Student: Which surface of the target does this antibody Fv cover?

Tutor: It covers a patch of strands, with neighbouring helices and loops, on a LytR/AlgR family response regulator transcription factor from Chryseobacterium. All structures and binding effects here are computed, not measured.

Student: The target sequence is: MNRKVFIQEIVYFESRGNDVKMVLASSESIISKSTITDVEALLSGKNFVRIHRSFIINAQFVTAFNSNEVLLGIHHIPVGRSYKNEFNAFVTRISKGSVN

The starting Fv is: VH: QVQLQQSGGGSVKPGGSLKLSCSASGFTVSSYSMSWVRQTPEKRLEWVASMNMLGKTTYPDTVKGRFTISRDTVKNIVYLQMSSLRSEDTAMYYCVRYELNKMYWGQGTTVTVSS VL: DVLLTQTPLSLPVSLGEQASISCRSSQSLESENGINNLEWYLQKPGQSPKLLIYKNSNRSSGVPDRFSGSGSGTDFTLKISRVEAEDLGIYYCFQYWVMGSTFGGGTKLEIK

In silico complex, binder last:
Amino acid sequence: MNRKVFIQEIVYFESRGNDVKMVLASSESIISKSTITDVEALLSGKNFVRIHRSFIINAQFVTAFNSNEVLLGIHHIPVGRSYKNEFNAFVTRISKGSVN
Amino acid sequence: QVQLQQSGGGSVKPGGSLKLSCSASGFTVSSYSMSWVRQTPEKRLEWVASMNMLGKTTYPDTVKGRFTISRDTVKNIVYLQMSSLRSEDTAMYYCVRYELNKMYWGQGTTVTVSS
Amino acid sequence: DVLLTQTPLSLPVSLGEQASISCRSSQSLESENGINNLEWYLQKPGQSPKLLIYKNSNRSSGVPDRFSGSGSGTDFTLKISRVEAEDLGIYYCFQYWVMGSTFGGGTKLEIK
Repeated sequence: MNRKVFIQEIVYFESRGNDVKMVLASSESIISKSTITDVEALLSGKNFVRIHRSFIINAQFVTAFNSNEVLLGIHHIPVGRSYKNEFNAFVTRISKGSVN
Repeated sequence: QVQLQQSGGGSVKPGGSLKLSCSASGFTVSSYSMSWVRQTPEKRLEWVASMNMLGKTTYPDTVKGRFTISRDTVKNIVYLQMSSLRSEDTAMYYCVRYELNKMYWGQGTTVTVSS
Repeated sequence: DVLLTQTPLSLPVSLGEQASISCRSSQSLESENGINNLEWYLQKPGQSPKLLIYKNSNRSSGVPDRFSGSGSGTDFTLKISRVEAEDLGIYYCFQYWVMGSTFGGGTKLEIK
């Protein structure tokens, strides 16, 4: 991939076999040669959380959620069964650390 | 039991300011997306502010620069600061917690902007 | 900027008859997963709006099966197969978008 993509443009990542699809706020999608696990490691310490074996989401775009799914604007992203604890920890961390 | 108790409305002249409050119980305001929605005398519903879990705010162009959503996570309160008010801002203002497949609405607070 | 246009603005009906309300969106509300991000709300007099239908076709808890949502993309319909007195009020369609959300203009359902 030769296109420059700013972190704040990315809404979520979707695993596509040996590729990862990046969905941008512009509604554009970009395919990159990478694994979702490598993307997760690269994004460590940022506002991204892996909530499914196939999905990493940008918390900046979350508009609603329940125990089974997260809404990022029009995008519905499932919370994977084995990712529920990580999702709950993420929600707890946000609720403790947020002040406006 | 989720509850949203609102206060802070009233009457002001054009150009004035008001701050609305929304006290939440049964949940933490920073764990959900919180919004303000107003209903005009003509019964039109309009979204006017949102804040996500990380504190990112969004506004429609009609109120951008005049309205500010904020929160106090210690007191568990969501606020709407309104300034440079116009007669068209006259409405019932609702505090809303949007959860996928659900919406929780406060009881509403009336704002009247008139000479 | 997503505009929702509801028709009709006022819908007089007789009890027991079918009612049909249209909502048209200026942009497709269909996500990549085929989900239509359209909700329907009913506001009864003196109450806040309450969710009837989410994701275009799913009834919220406690909503009778005489309510149904259909359509896709830009054109959506709420049907009430047999109107009862408790169904009276103002119906709104609603969409959620990355940069904000919008309501339709409302449809008042009333008895002839």

Numbering runs sequentially along each chain, and residues given no chain label are the target's. What comes of heavy-chain Asn52→Thr/Lys56→Leu with light-chain Ile35→Asn/Asn37→Met?

Tutor: Heavy-chain Asn52 hydrogen-bonds to the Gln60 backbone, and heavy-chain Lys56 grazes Gln60 and Phe61. Light-chain Ile35 rests against His76, while light-chain Asn37 hydrogen-bonds to His76 and the Ile74 backbone. The mutant is predicted to impair binding severely relative to the parent, meaning the best design so far. No reliable pose emerges, though lost hydrogen bonds are a plausible cause.

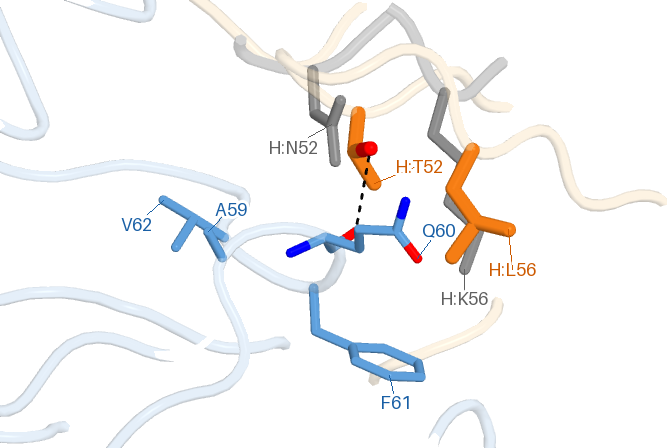
Heavy-chain Asn52→Thr/Lys56→Leu beside Gln60 and Phe61, with old side chains gray, new ones orange and target residues blue. These views use one predicted model apiece and draw its polar contacts as dashes; a bond that most other predictions lack is treated as absent in the text.

Student: What about heavy-chain Glu99→His/Asn101→Val with light-chain Ile35→Ser?

Tutor: The heavy-chain pair skims Ala64, Phe65, Asn66 and Glu69, and the isoleucine meets His76. This is expected to hurt badly. Its placement is uncertain, so contacts cannot explain why.

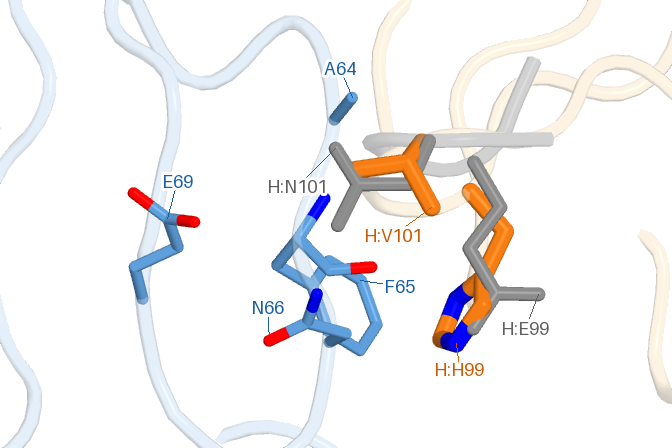
Heavy-chain Glu99→His/Asn101→Val overlaid on the parent's pose, near Phe65, Asn66 and Glu69.

Student: And heavy-chain Ser33→Ala/Asn52→Thr with light-chain Tyr96→Gln/Gly100→His?

Tutor: The serine and asparagine hydrogen-bond to the backbone at Thr63 and Gln60 respectively. The tyrosine lies against Leu71, and the glycine has no steady partner. Predicted binding is greatly impaired, with no dependable pose. Alanine lacks serine's hydroxyl and threonine has less reach than asparagine, so both bonds may be lost.

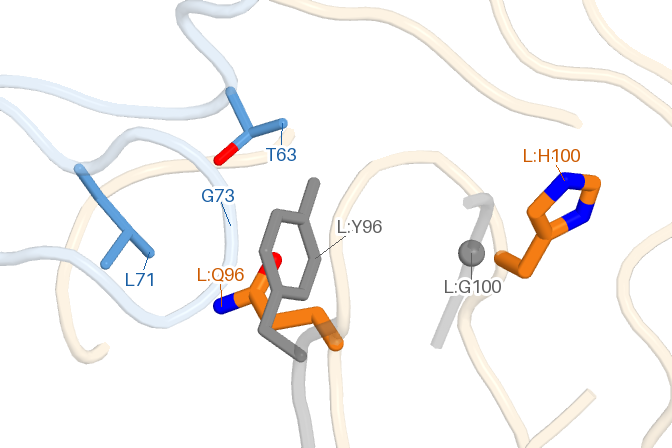
Light-chain Tyr96→Gln/Gly100→His near Thr63, Leu71 and Gly73.

Student: How does heavy-chain Ser33→Ile/Asn52→Asp/Lys56→Trp fare?

Tutor: It replaces those same backbone partners and the lysine beside Gln60. It is expected to hurt severely. The pose is unresolved, but aspartate cannot donate a hydrogen bond as asparagine does, which may contribute.

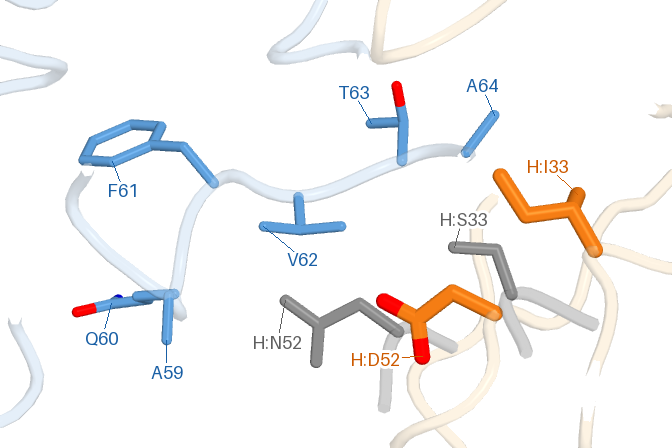
Heavy-chain Ser33→Ile/Asn52→Asp along Ala59 through Ala64.

Student: What of heavy-chain Ser33→Tyr with light-chain Met99→Arg?

Tutor: The serine bonds to the Thr63 backbone, while the methionine makes no consistent contact. Together the substitutions are predicted to impair binding sharply, leaving no trustworthy pose. Perhaps this parent cannot accommodate the added bulk or charge.

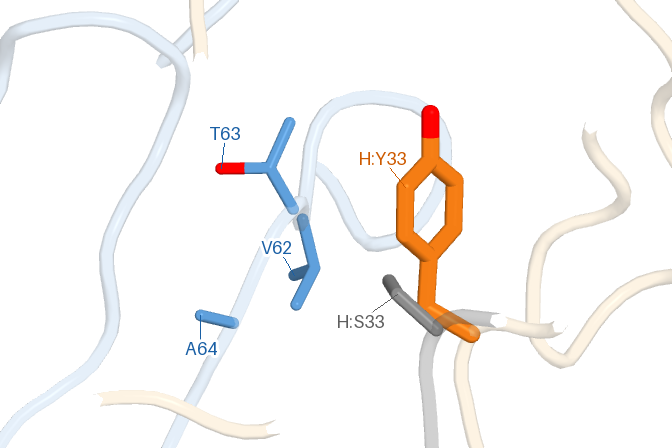
Heavy-chain Ser33→Tyr beside Val62, Thr63 and Ala64.

Student: And heavy-chain Thr28→Ile/Met51→Phe/Leu54→Asp with light-chain Glu32→Ser?

Tutor: The threonine brushes Ser95 and the methionine Asn100. The leucine nestles among Asn47, Ala59, Gln60 and Ile94, and the glutamate forms a salt bridge with Lys21, close to like-charged Glu14. The mutant is expected to hurt greatly. No clear pose results, but putting a charge in the leucine's niche could be costly.

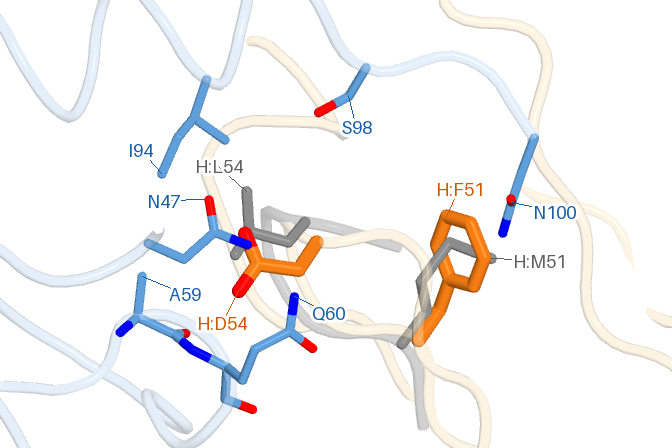
Heavy-chain Met51→Phe/Leu54→Asp overlaid on the parent's pose, near Ala59, Ile94 and Asn100.

Student: What happens with light-chain Ser60→Ala/Tyr96→Gln?

Tutor: The serine has no regular target contact, and the tyrosine leans on Leu71. Predicted binding is essentially unchanged, so the parent stays. Glutamine still meets Leu71, suggesting the ring is dispensable, and heavy-chain Arg71 gains a backbone hydrogen bond to Asn100.

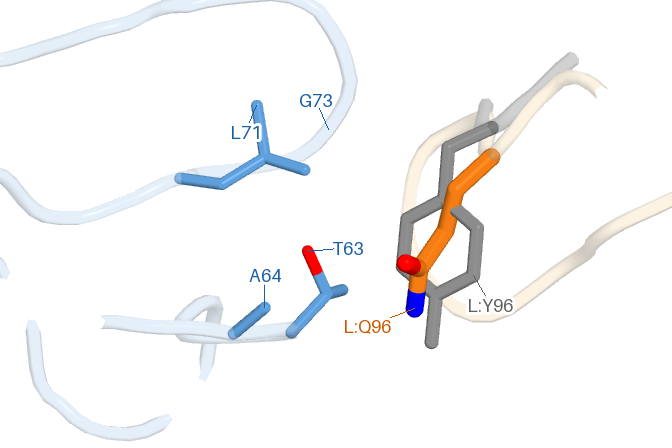
Light-chain Tyr96→Gln beside Thr63 and Leu71.

Student: How about heavy-chain Ser31→Lys/Tyr98→Glu?

Tutor: The serine lightly touches Phe65, Val91 and Ser95, and the tyrosine covers Ala64. This is predicted to impair binding heavily. Without a settled pose, I can only suspect that charges suit these largely nonpolar spots poorly.

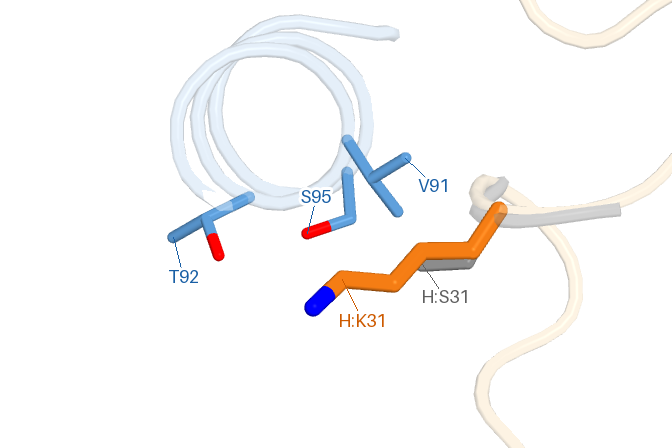
Heavy-chain Ser31→Lys overlaid on the parent's pose, near Val91, Thr92 and Ser95.

Student: And heavy-chain Ser33→Gln/Tyr98→Arg with light-chain Asn37→Arg/Tyr96→Arg?

Tutor: The heavy-chain residues contact Thr63 and Ala64, the light-chain ones Ile74, His76 and Leu71. The combination is expected to hurt badly and cannot be placed reliably. The long, charged arginines may crowd this mostly uncharged patch.

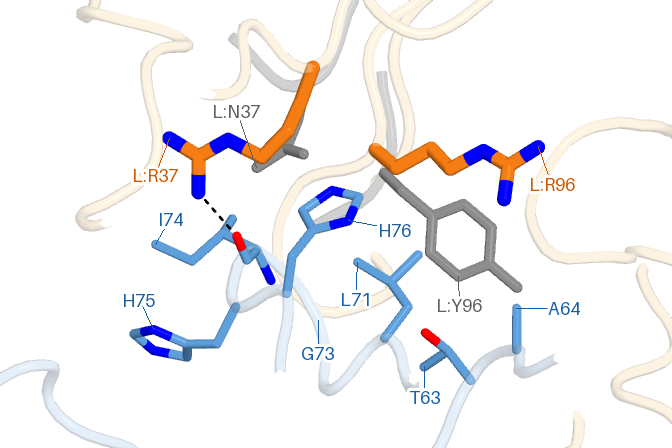
Light-chain Asn37→Arg/Tyr96→Arg near Leu71, Ile74 and His76.

Student: What does heavy-chain Lys56→Ser/Leu100→Thr do?

Tutor: The lysine grazes Gln60 and Phe61, while the leucine sits against Phe65, Glu69, Leu71 and His76. Binding is predicted to be strongly impaired. The pose is uncertain, but smaller, more polar threonine probably sacrifices hydrophobic packing.

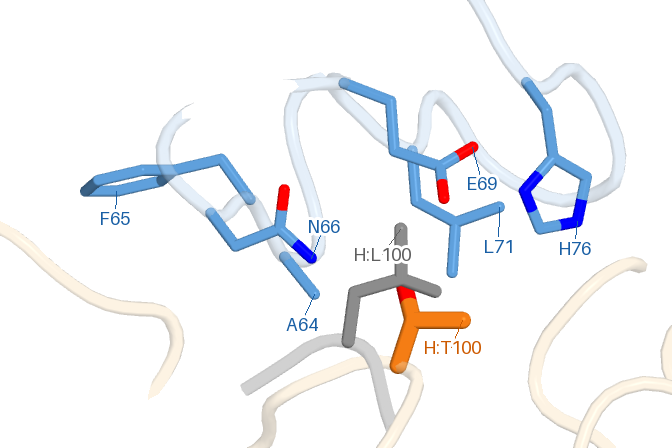
Heavy-chain Leu100→Thr overlaid on the parent's pose, near Phe65, Glu69 and Leu71.

Student: And light-chain Ser31→Met/Glu32→Tyr/Ile35→Leu/Lys55→Asn?

Tutor: The serine skims Ile74 and the isoleucine meets His76. The glutamate pairs with Lys21, and the lysine with Glu69. This is expected to hurt severely. No convincing pose appears, though removing both salt bridges could be responsible.

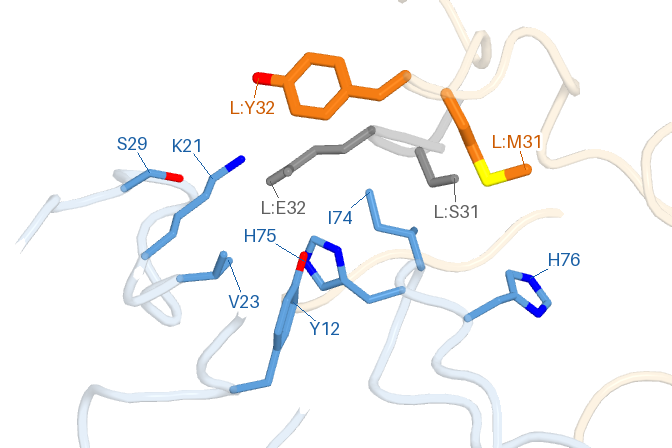
Light-chain Ser31→Met/Glu32→Tyr overlaid on the parent's pose, near Lys21, Ile74 and His75.

Student: What about heavy-chain Thr58→Tyr/Tyr98→Gln/Leu100→Ile with light-chain Tyr96→Gln?

Tutor: The threonine has no steady partner, the heavy-chain tyrosine covers Ala64, and the leucine contacts Phe65, Glu69, Leu71 and His76. The light-chain tyrosine also meets Leu71. The mutant is predicted to improve binding and becomes the parent.

Heavy-chain Ile100 lies against Ala64 through Asn66 and Glu69 through Leu71, and its backbone hydrogen-bonds to Asn66 and the Phe65 backbone. Heavy-chain Tyr58 and Gln98 make only glancing contacts. Light-chain Gln96 keeps Leu71, and light-chain Trp97 takes over His76 from light-chain Ile35. Beta-branched isoleucine favors an extended backbone, which may help it pair with the target's strand, although no mutant isolates it.

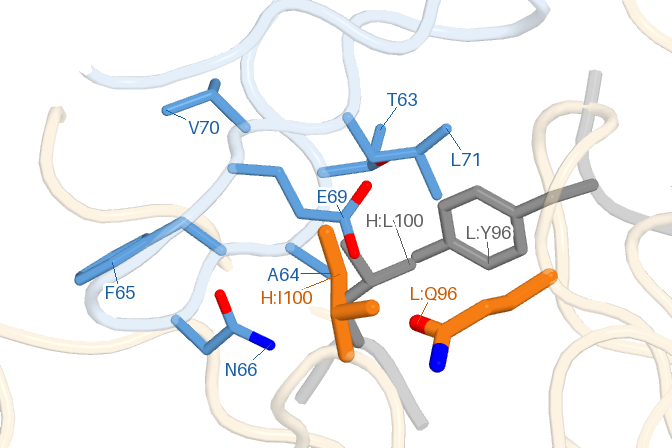
Heavy-chain Leu100→Ile and light-chain Tyr96→Gln near Phe65, Asn66 and Leu71.

Student: How does heavy-chain Lys56→Val with light-chain Asn37→Gln/Met99→Arg fare?

Tutor: In this parent the lysine grazes Gln60, the asparagine rests on His76, and the methionine now lies against Thr63. The set is expected to help and is carried forward. Valine sits more snugly against Gln60, glutamine keeps His76, and arginine leaves Thr63 to brush Ile74. Heavy-chain Asn52 gains a hydrogen bond to the Ala59 backbone. A closer fit around Gln60 may explain the gain, but the substitutions' effects cannot be separated.

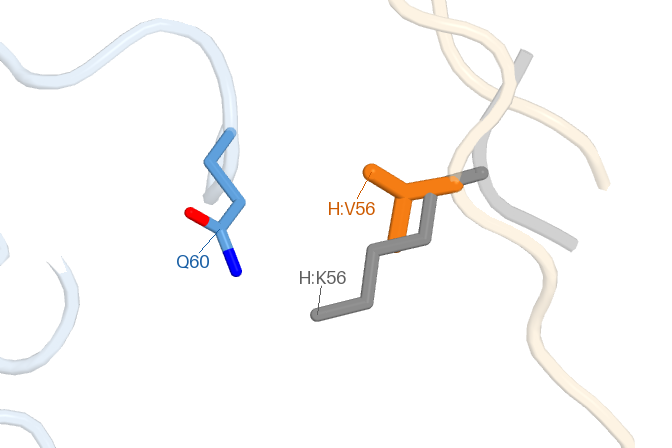
Heavy-chain Lys56→Val beside Gln60.

Student: And heavy-chain Ser33→Tyr with light-chain Ser31→Asp?

Tutor: The heavy-chain serine still bonds to the Thr63 backbone, while the light-chain one has no stable contact. This pair is predicted to improve binding greatly, giving a new parent. Tyrosine lies across Thr63 and Ala64, and aspartate just reaches His76. Heavy-chain Asn52 loses its Ala59 bond, heavy-chain Tyr58 a bond to the Gln60 backbone, and heavy-chain Met53 its Ile94 contact.

The ring's packing may outweigh those losses. Yet this tyrosine and light-chain Arg99, both now present, are predicted to hurt badly in the starting design, so the other substitutions probably change how they fit.

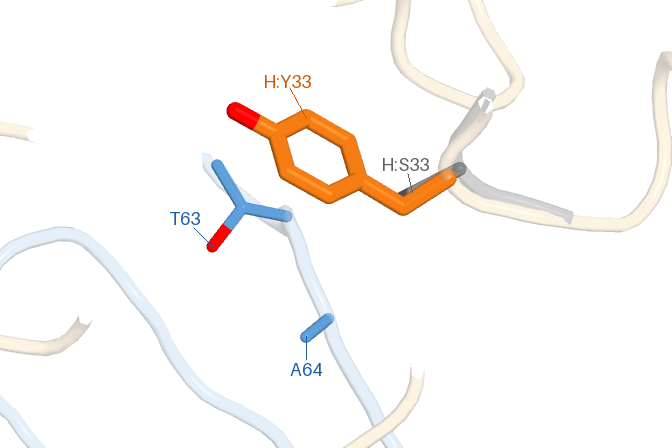
Heavy-chain Ser33→Tyr beside Thr63 and Ala64.

Student: What comes of heavy-chain Asn52→Thr with light-chain Asn33→Gln/Gln37→Leu?

Tutor: Heavy-chain Asn52 hydrogen-bonds to the backbone at Gln60 and Val62. The light-chain asparagine skims His76, and the glutamine presses against it. The mutant is expected to hurt severely, so the parent stays. Threonine only grazes Gln60, the new glutamine brushes His76 and Pro78, and leucine shifts to Ile74. Some packing appears elsewhere, but heavy-chain Tyr33 loses Ala64, heavy-chain Tyr58 loses Thr63, and heavy-chain Ile100 loses its backbone bond with Phe65. The hold along the strand seems to loosen, possibly because the heavy-chain asparagine no longer anchors it.

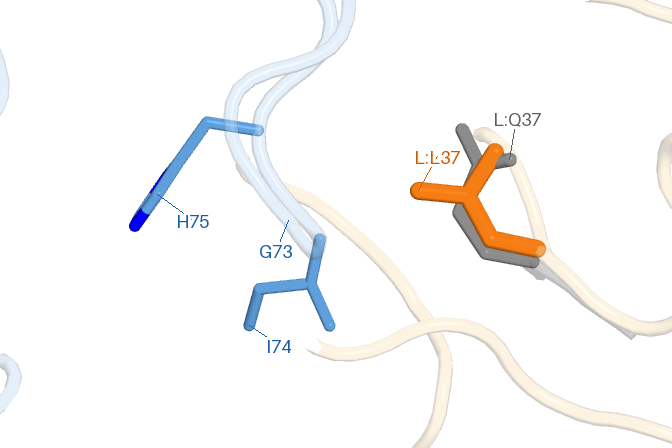
Light-chain Gln37→Leu near Gly73, Ile74 and His75, with the parent overlaid on the mutant's pose.

Student: Which design is best overall?

Tutor: The current parent, which is predicted to improve binding greatly over the start. It carries heavy-chain Ser33→Tyr/Lys56→Val/Thr58→Tyr/Tyr98→Gln/Leu100→Ile and light-chain Ser31→Asp/Asn37→Gln/Tyr96→Gln/Met99→Arg.

Its sequence is: VH: QVQLQQSGGGSVKPGGSLKLSCSASGFTVSSYYMSWVRQTPEKRLEWVASMNMLGVTYYPDTVKGRFTISRDTVKNIVYLQMSSLRSEDTAMYYCVRQEINKMYWGQGTTVTVSS VL: DVLLTQTPLSLPVSLGEQASISCRSSQSLEDENGINQLEWYLQKPGQSPKLLIYKNSNRSSGVPDRFSGSGSGTDFTLKISRVEAEDLGIYYCFQQWVRGSTFGGGTKLEIK

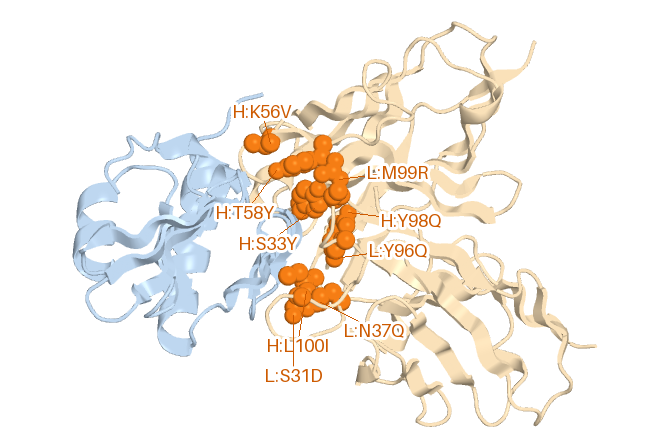
The final complex, with the target pale blue, the binder pale orange and side chains that differ from the start as orange spheres.

Student: So what does this target want from a binder?

Tutor: The predictions favor nonpolar packing combined with hydrogen bonds to the target's exposed backbone. Heavy-chain Ile100 supplies both around Phe65, heavy-chain Asn52 offers an amide to Gln60 and Val62, and hydrophobic heavy-chain Met53 and Leu54 reach the helices. A tyrosine at heavy-chain position 33 suits Thr63 and Ala64, though it is favored only in the remodelled interface. Light-chain Trp97 spreads its ring over Leu71, Ile74 and His76, light-chain Gln37 and Gln96 add neutral packing, and light-chain Lys55 supplies a positive partner for Glu69.

The predictions disfavor mutants that replace heavy-chain Asn52, put charge at heavy-chain positions 54 or 98, or make heavy-chain position 100 small and polar. Each of those substitutions comes with others, so the individual blame remains an inference.